# Fitting a minibinder to a GntR family regulator

A methionine, with its flexible, sulfur-bearing side chain, sits near the end of our target, a GntR family transcriptional regulator from Chloroflexota. It belongs to a largely helical site, faced here by a 70-residue, three-helix minibinder.

Target: MFPTSLELLDDPATNGTRALNDRPLPLSQQAYEHIRRKIISTELAPGSIIDEVTLQADLDMGRTPIREALQRLSLEKLVTILPRRGMFVTEIGITDLQRLFEVRYELEGMAARLAAQRGTPAQFDRMDAILSHLPPSDQPADAELLIAIDEASHHLIYEAADNKFLRDTLTTLYAQSLRLWYFTLSKIGTLQETVAEHQLILDALKARDGDEASRLIRDHVQTFHQKKQAAMLGVDG

Starting binder: MKKTEKELKEEAHETLSEFVQAAGGIKDEEDERIANKFFEEDIEAFKNGEISYEELIKKLREKIEEIKKR

A model of the two together, with the target as the first chain:
């Protein structure tokens, strides 16, 4: 079993305030996280109908937390409500790959620059702990682990940028990009090298070098964009 | 002259990248739906071994030209 990005972010090794976080999440938050994971992993396929009764059974939860979770997912564009037809997992297609890249390229750069200016040493220590989950380059890692590390690393950068509008925007765009990435996942050794690039980004953040952090994360996003395209052909390009 | 498998893989990747860039600029909603459907069907056929690298490259180039005519 591999840790999720949320489990990586909650790792007690990175957070000296673990006791302050020992309360269970509300059921609606638990439902949101589980349904989101199913959408991102394409277990709930793009364009498919969402069956609330099946979700209640699968998650062992009542209707109210499920409906609250679906409302949040709709605001985040992962669920689409079609009048008279129901709720669906939002469509995503190849035409969105370039569009998402164009926006992410610029906004990720802005987030890294702000994170270098505004991030705390505690936030950078959390990113160190997340990156410590990467196995050595000569030991292959499961793609789900690599995705979890990448998502958690980006999330910490967004939080460290300390701009709620930027964070919320990038969180939505990242989830959409991840769905496209998940369709193309294979046993790709070069994916591990790309995720390891976050160490260079973290070094720039700790050095408070916003220009370098911005350059490195933009290059990182571009590299993933190119690798996602190669992976769609079934092998590394 | 016959291309190597490595050369075909590289050409397919380059052609797909050009298609992805062109498809991101589609403005008409029906054209977007058509491009998405083309991609889903032909990439799936390629991954299943139903079409060759050469045929995939040809199909991608034809679609790029259709998009650029807009």
């Amino acid at each position: 079993m591999f840790p999720t990005s949320l489990e990586l972010l909650d790792d007690p090794a990175t957070n000296g305030t673990r006791a302050l976080n020992d309360r269970p999440l509300p059921l609606s938050q638990q439902a949101y996280e589980h349904i989101r994971r199913k959408i991102i992993s394409t277990e709930l396929a793009p364009g498919s109908i969402i069956d609330e009764v099946t979700l209640q059974a699968d998650l062992d939860m009542g209707r109210t937390p499920i409906r609250e979770a679906l409302q949040r997912l709709s605001l985040e564009k992962l669920v689409t409500i079609l009048p008279r037809r129901g709720m669906f997992v939002t469509e995503i297609g190849i035409t969105d790959l370039q569009r998402l890249f164009e926006v992410r390229y610029e906004l990720e750069g802005m987030a890294a620059r702000l994170a270098a200016q505004r991030g705390t040493p505690a936030q950078f220590d959390r990113m160190d702990a997340i990156l410590s989950h990467l196995p050595p380059s000569d030991q292959p890692a499961d793609a789900e682990l690599l995705i979890a590390i990448d998502e958690a690393s980006h999330h910490l950068i967004y939080e460290a940028a300390d701009n709620k509008f930027l964070r919320d925007t990038l969180t939505t765009l990242y989830a959409q990009s991840l769905r496209l990435w998940y369709f193309t996942l294979s046993k790709i050794g070069t994916l591990q090298e790309t995720v390891a690039e976050h160490q260079l980004i973290l070094d720039a953040l700790k050095a408070r070098d916003g220009d370098e952090a911005s350059r490195l994360i933009r290059d990182h996003v571009q590299t993933f964009h190119q690798k996602k395209q190669a992976a769609m052909l079934g092998v590394d390009g | 002259m016959k291309k190597t498998e490595k050369e075909l893989k590289e050409e397919a990747h380059e052609t797909l990248s050009e298609f992805v860039q062109a498809a991101g600029g589609i403005k008409d909603e029906e054209d977007e739906r058509i491009a998405n459907k083309f991609f889903e069907e032909d990439i799936e056929a390629f991954k299943n071994g139903e079409i060759s690298y050469e045929e995939l490259i040809k199909k991608l180039r034809e679609k790029i030209e259709e998009i650029k005519k807009r």

All structures and binding outcomes here are computed predictions, not laboratory measurements. Each variant is built on the current lead, the best design so far, and compared with it. Residues numbered up to 70 are the binder's, and higher numbers are the target's.

## N36->Q

What happens when an amide side chain in helix 2 grows longer?

Result: N36->Q scores below the starting design. Asparagine hydrogen-bonds to the target's I94 and T95 backbone and the T95 side chain. Glutamine keeps only the I94 backbone bond, suggesting that it overreaches.

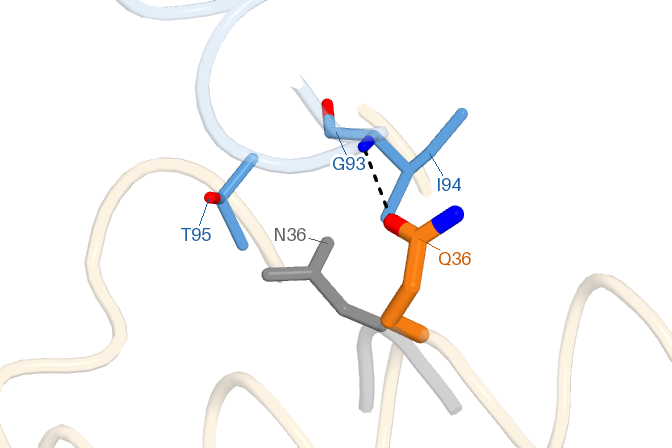
N36->Q beside target G93, I94 and T95, with the old side chain gray, the new one orange and target residues blue. Each close-up shows one of several predicted models, with close polar atoms joined by dashes; a bond that most other predictions lack is treated as absent in the text.

## L16->F

How does an aromatic ring compare with leucine in helix 1?

Result: L16->F is favored by the calculation and becomes the current lead. Phenylalanine keeps leucine's contacts with target Q229 and L233 and adds M232, probably filling this hydrophobic patch more completely. Binder I43 and K47 also gain contact with L233.

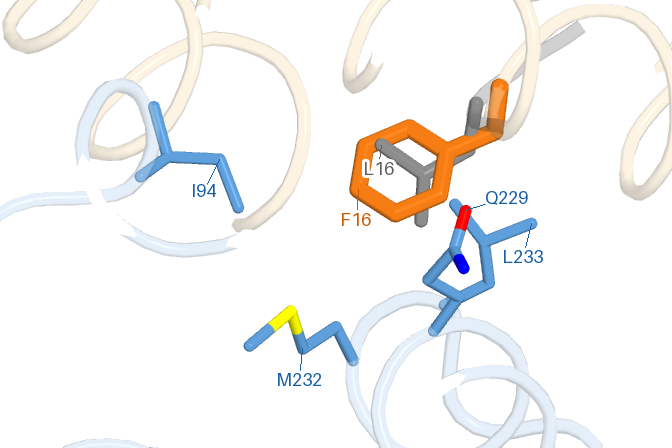
L16->F with target I94, Q229, M232 and L233.

## A23->S

Does adding a hydroxyl matter at position 23?

Result: A23->S is far inferior by the score. Alanine rests against target T95, whereas the variant cannot be placed reliably. A polar group may be costly in this spot, but there are no dependable contacts to check.

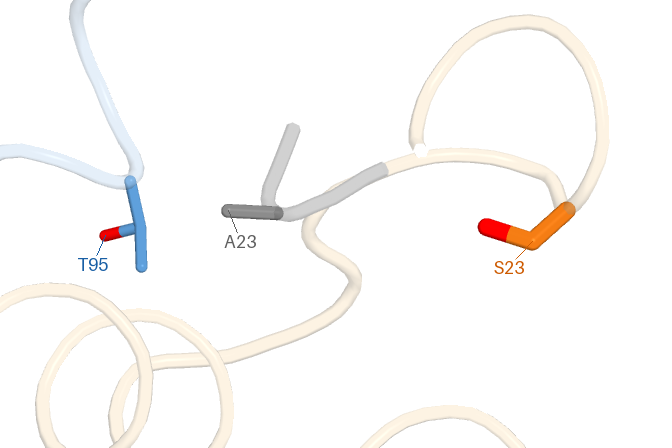
A23->S, overlaid on the earlier design's pose, beside target T95.

## A12->G/E32->D/K47->R

What comes of shortening two side chains and enlarging another?

Result: A12->G/E32->D/K47->R is disfavored. Aspartate preserves the hydrogen bond to target T95 and the salt bridge to R99, while position 47 loses its packing against L233. Position 12 only grazes L233 either way, though glycine may loosen the helix. No single cause is isolated.

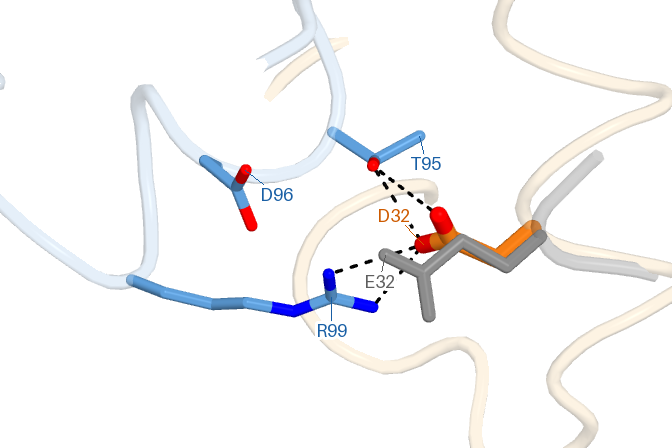
E32->D with target T95, D96 and R99.

## F39->S

How does a small polar residue fare in place of a helix 2 ring?

Result: F39->S scores below the current lead. Phenylalanine touches target I94, T184 and M232, but serine reaches only I94. Lost hydrophobic coverage is the likely cost.

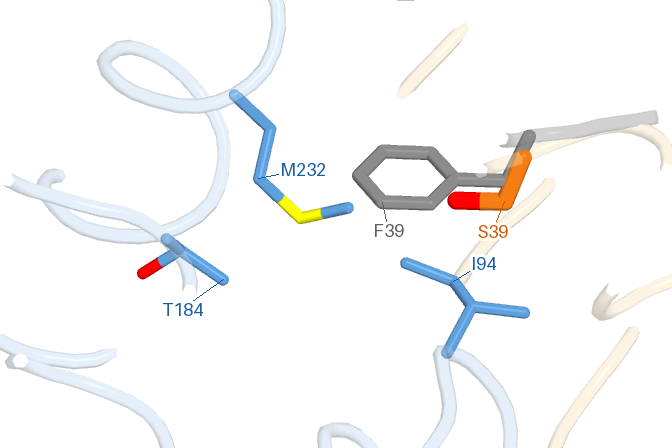
F39->S near target I94, T184 and M232.

## G24->A/F39->Y

What do an added methyl and an added hydroxyl do together?

Result: G24->A/F39->Y is superior by the score, and both mutations carry forward. Alanine keeps glycine's backbone hydrogen bond to target R99 and adds contact with Q98. Tyrosine gives up T184 but still covers I94 and M232, and it hydrogen-bonds to the M232 backbone. Binder H13, A23 and K47 gain hydrogen bonds too. Either mutation, or both, could be responsible.

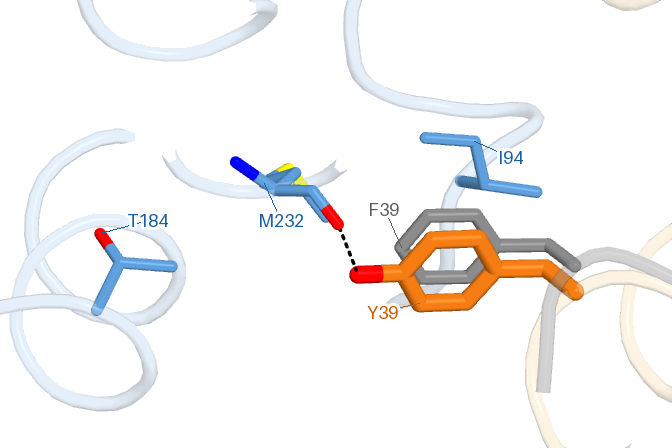
F39->Y near target I94, T184 and M232.

## F16->L/A23->S

What if leucine returns to position 16, with serine at 23?

Result: F16->L/A23->S scores far below the current lead. Leucine holds target M232 and L233 but loses I94 and Q229. Serine retains alanine's contacts with T95 and R99, so contacts reveal no fault there. Earlier single mutations favor both F16 and A23, so both changes plausibly contribute.

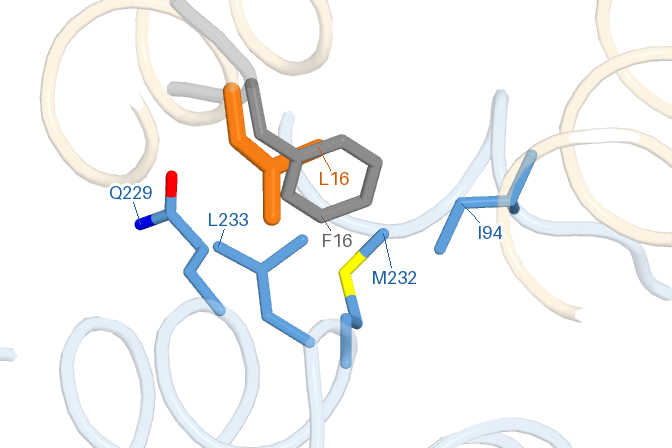
F16->L with target I94, Q229, M232 and L233.

## N36->W/Y39->W/Y53->H

How does the interface respond to two tryptophans and a histidine?

Result: N36->W/Y39->W/Y53->H is strongly disfavored. In the current lead, N36 hydrogen-bonds to target I94 and T95, Y39 covers I94 and M232, and Y53 in helix 3 meets V235. The variant has no trustworthy placement. Crowding by tryptophan is one possible reason.

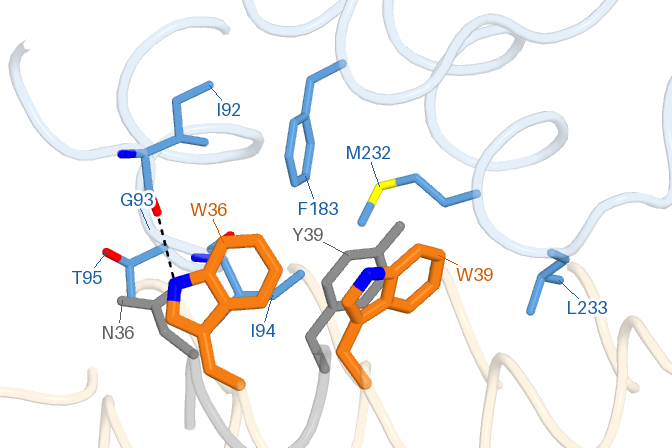
N36->W/Y39->W amid target residues including I94, T95, F183 and M232.

## I26->V/K47->R/L56->M

Do three conservative swaps shift the balance?

Result: I26->V/K47->R/L56->M scores about level with the current lead, which stays. Loop residue 26 loses its backbone hydrogen bond to target R99, while methionine in helix 3 settles against L233. Arginine keeps lysine's bond to the M232 backbone. Gains and losses may cancel.

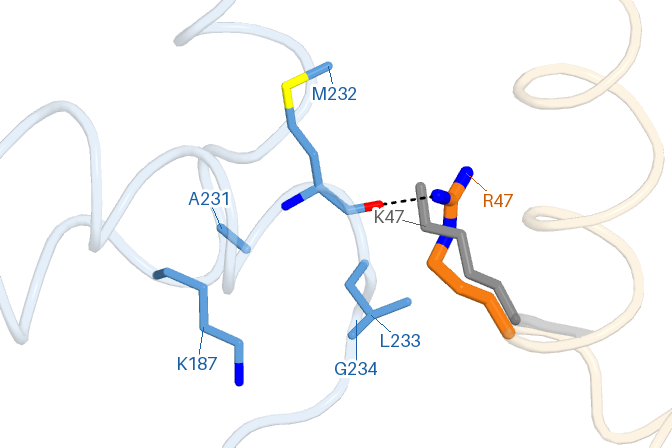
K47->R near target K187 and A231 through G234.

## S17->L

What does a larger, nonpolar residue do at position 17 in helix 1?

Result: S17->L is far inferior by the score. Leucine presses against target Q229, which serine only brushes. However, binder V20 loses Q98 and Q229, and H13 loses its bond to the V235 backbone. The added bulk seems to unseat its neighbors.

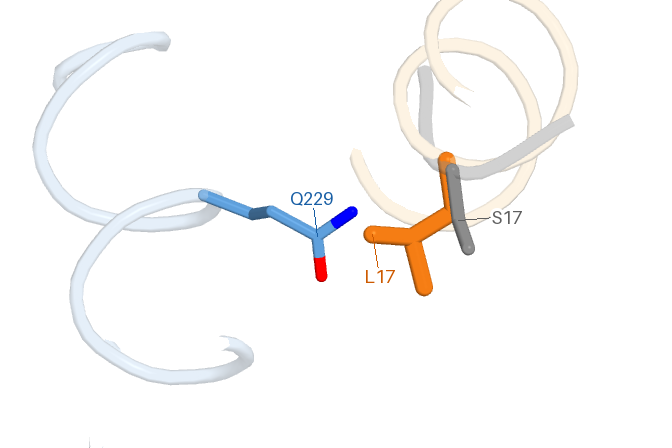
S17->L beside target Q229.

## H13->L/E32->K

What follows when a hydrophobic swap accompanies a charge reversal?

Result: The calculation disfavors H13->L/E32->K. Leucine retains contact with target A230, L233 and V235, without histidine's hydrogen bond. Lysine loses the bond to T95 and puts a positive charge beside R99, where glutamate forms a salt bridge. Repulsion is a likely contributor, though it is not tested alone.

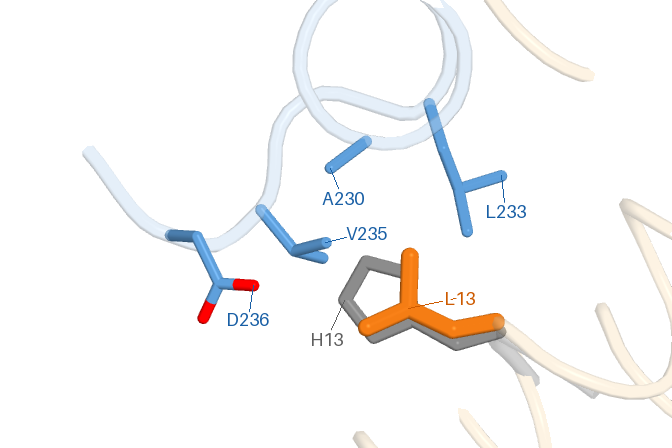
H13->L with target A230, L233, V235 and D236.

## F16->L/V20->I

Can bulk be moved along helix 1, from position 16 to 20?

Result: F16->L/V20->I falls far below the current lead in score. Leucine again loses target I94 and Q229. Isoleucine keeps I94, L97 and Q98 but trades Q229 for M232, and binder K9 and H13 let go of V235. The larger residue at 20 apparently cannot replace the ring.

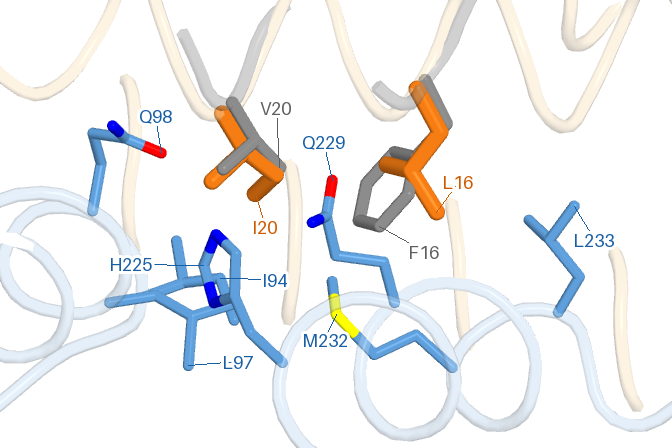
F16->L/V20->I among target residues including I94, L97, Q98, Q229 and M232.

## Q21->S

Does side chain length matter at position 21?

Result: Q21->S leaves the score essentially unchanged and is not kept. Both residues merely skim target Q98, which probably leaves little to gain or lose.

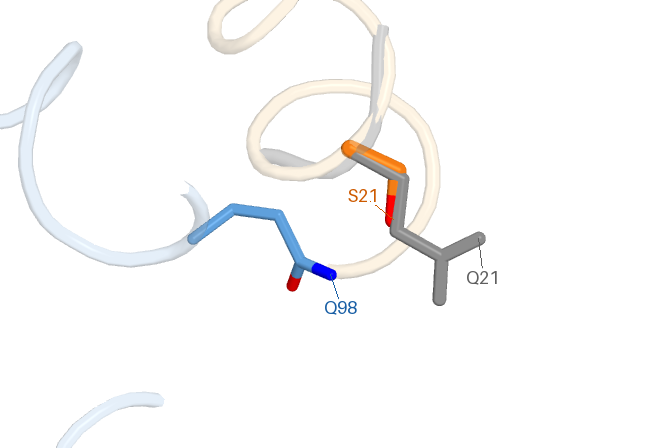
Q21->S beside target Q98.

## H13->L/T15->L/K47->R

How do two leucines in helix 1 combine with arginine in helix 2?

Result: H13->L/T15->L/K47->R scores above the current lead and replaces it. L13 keeps target A230 and L233 but loses V235, and binder S17 gains a hydrogen bond to Q229. R47 preserves lysine's contacts from M232 to G234 without its close approach to the positive K187. Position 15 makes no lasting target contact, though leucine may stabilize the helix. The credit cannot be divided.

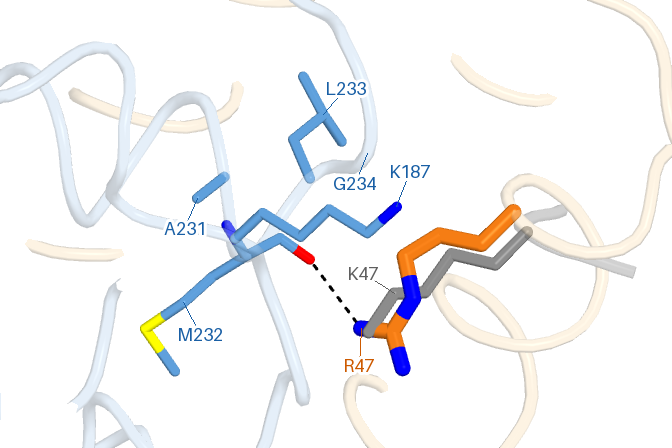
K47->R with target K187, A231, M232, L233 and G234.

## L13->W/S17->N/A24->Y

What happens when three side chains along helix 1 grow?

Result: L13->W/S17->N/A24->Y is heavily disfavored. In the current lead, L13 meets target A230 and L233, S17 bonds to Q229, and A24 lies against Q98. The variant finds no convincing orientation, perhaps because this face cannot take so much bulk.

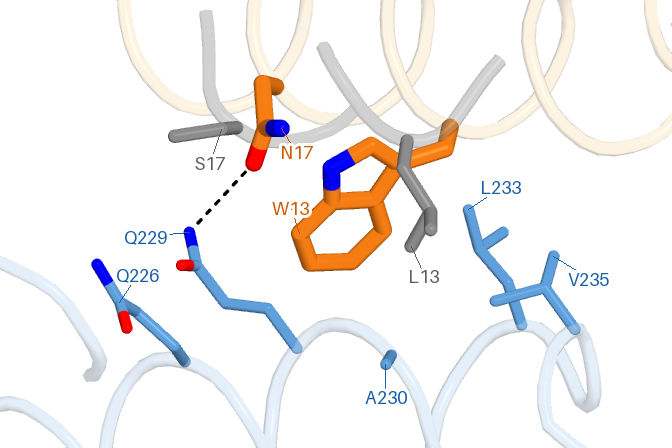
L13->W/S17->N near target Q226, Q229, A230, L233 and V235.

## E5->R/E44->G/L56->V

What is the effect of replacing two glutamates and trimming a leucine?

Result: E5->R/E44->G/L56->V is superior by the score and is carried forward. Positions 5 and 44 have no persistent target contact before or after. Valine loses leucine's contact with target L233, while binder F46 gains one. These contacts do not clearly explain the improvement.

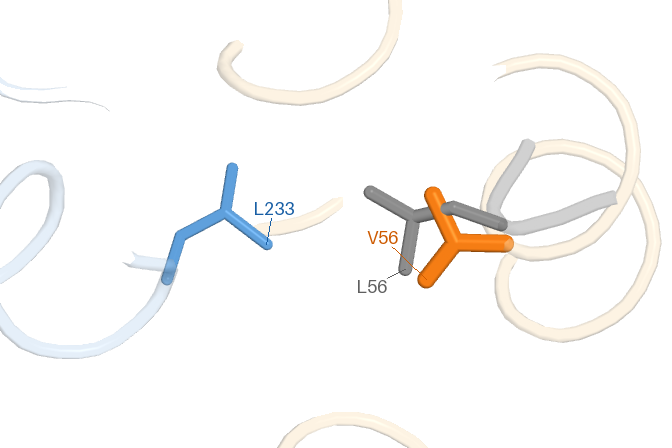
L56->V beside target L233.

## What the predictions favor

The best design overall scores far above the start and has a confidently predicted interface. It carries E5->R/H13->L/T15->L/L16->F/G24->A/F39->Y/E44->G/K47->R/L56->V.

Final binder: MKKTRKELKEEALELFSEFVQAAAGIKDEEDERIANKFYEEDIGAFRNGEISYEEVIKKLREKIEEIKKR

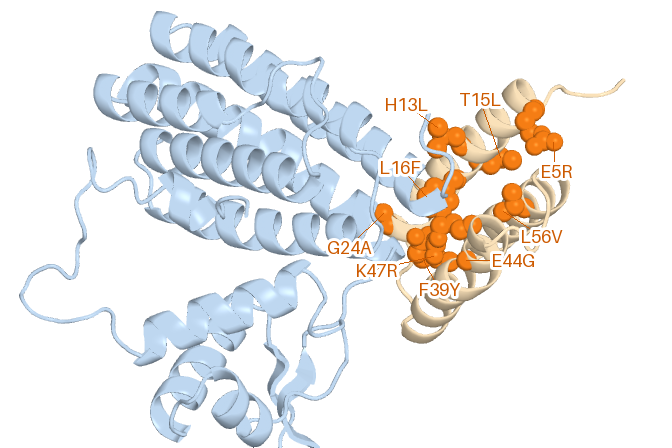
The final complex, with the target pale blue, the binder pale orange and side chains that differ from the start as orange spheres.

The predictions favor hydrophobic cover over the target's I94, M232 and L233. Phenylalanine at binder position 16 has the clearest support, along with an aromatic ring at 39, where tyrosine also bonds to the target backbone. L13, F19, V20, I43 and F46 complete this nonpolar face.

Around it, the favored polar groups match their partners in reach and charge: asparagine at 36 for target I94 and T95, an acidic residue at 32 for R99, serine at 17 for Q229, and a long basic residue at 47 for the M232 backbone. Alanines at 23 and 24 fit against T95 and Q98 while their backbones engage R99.

For predicted binding, avoid lengthening residue 36, adding a hydroxyl at 23, putting leucine at 17 or removing the ring at 16 or 39. Combined mutations also warn, less conclusively, against a positive charge at 32 and oversized rings at 13, 24, 36 and 39.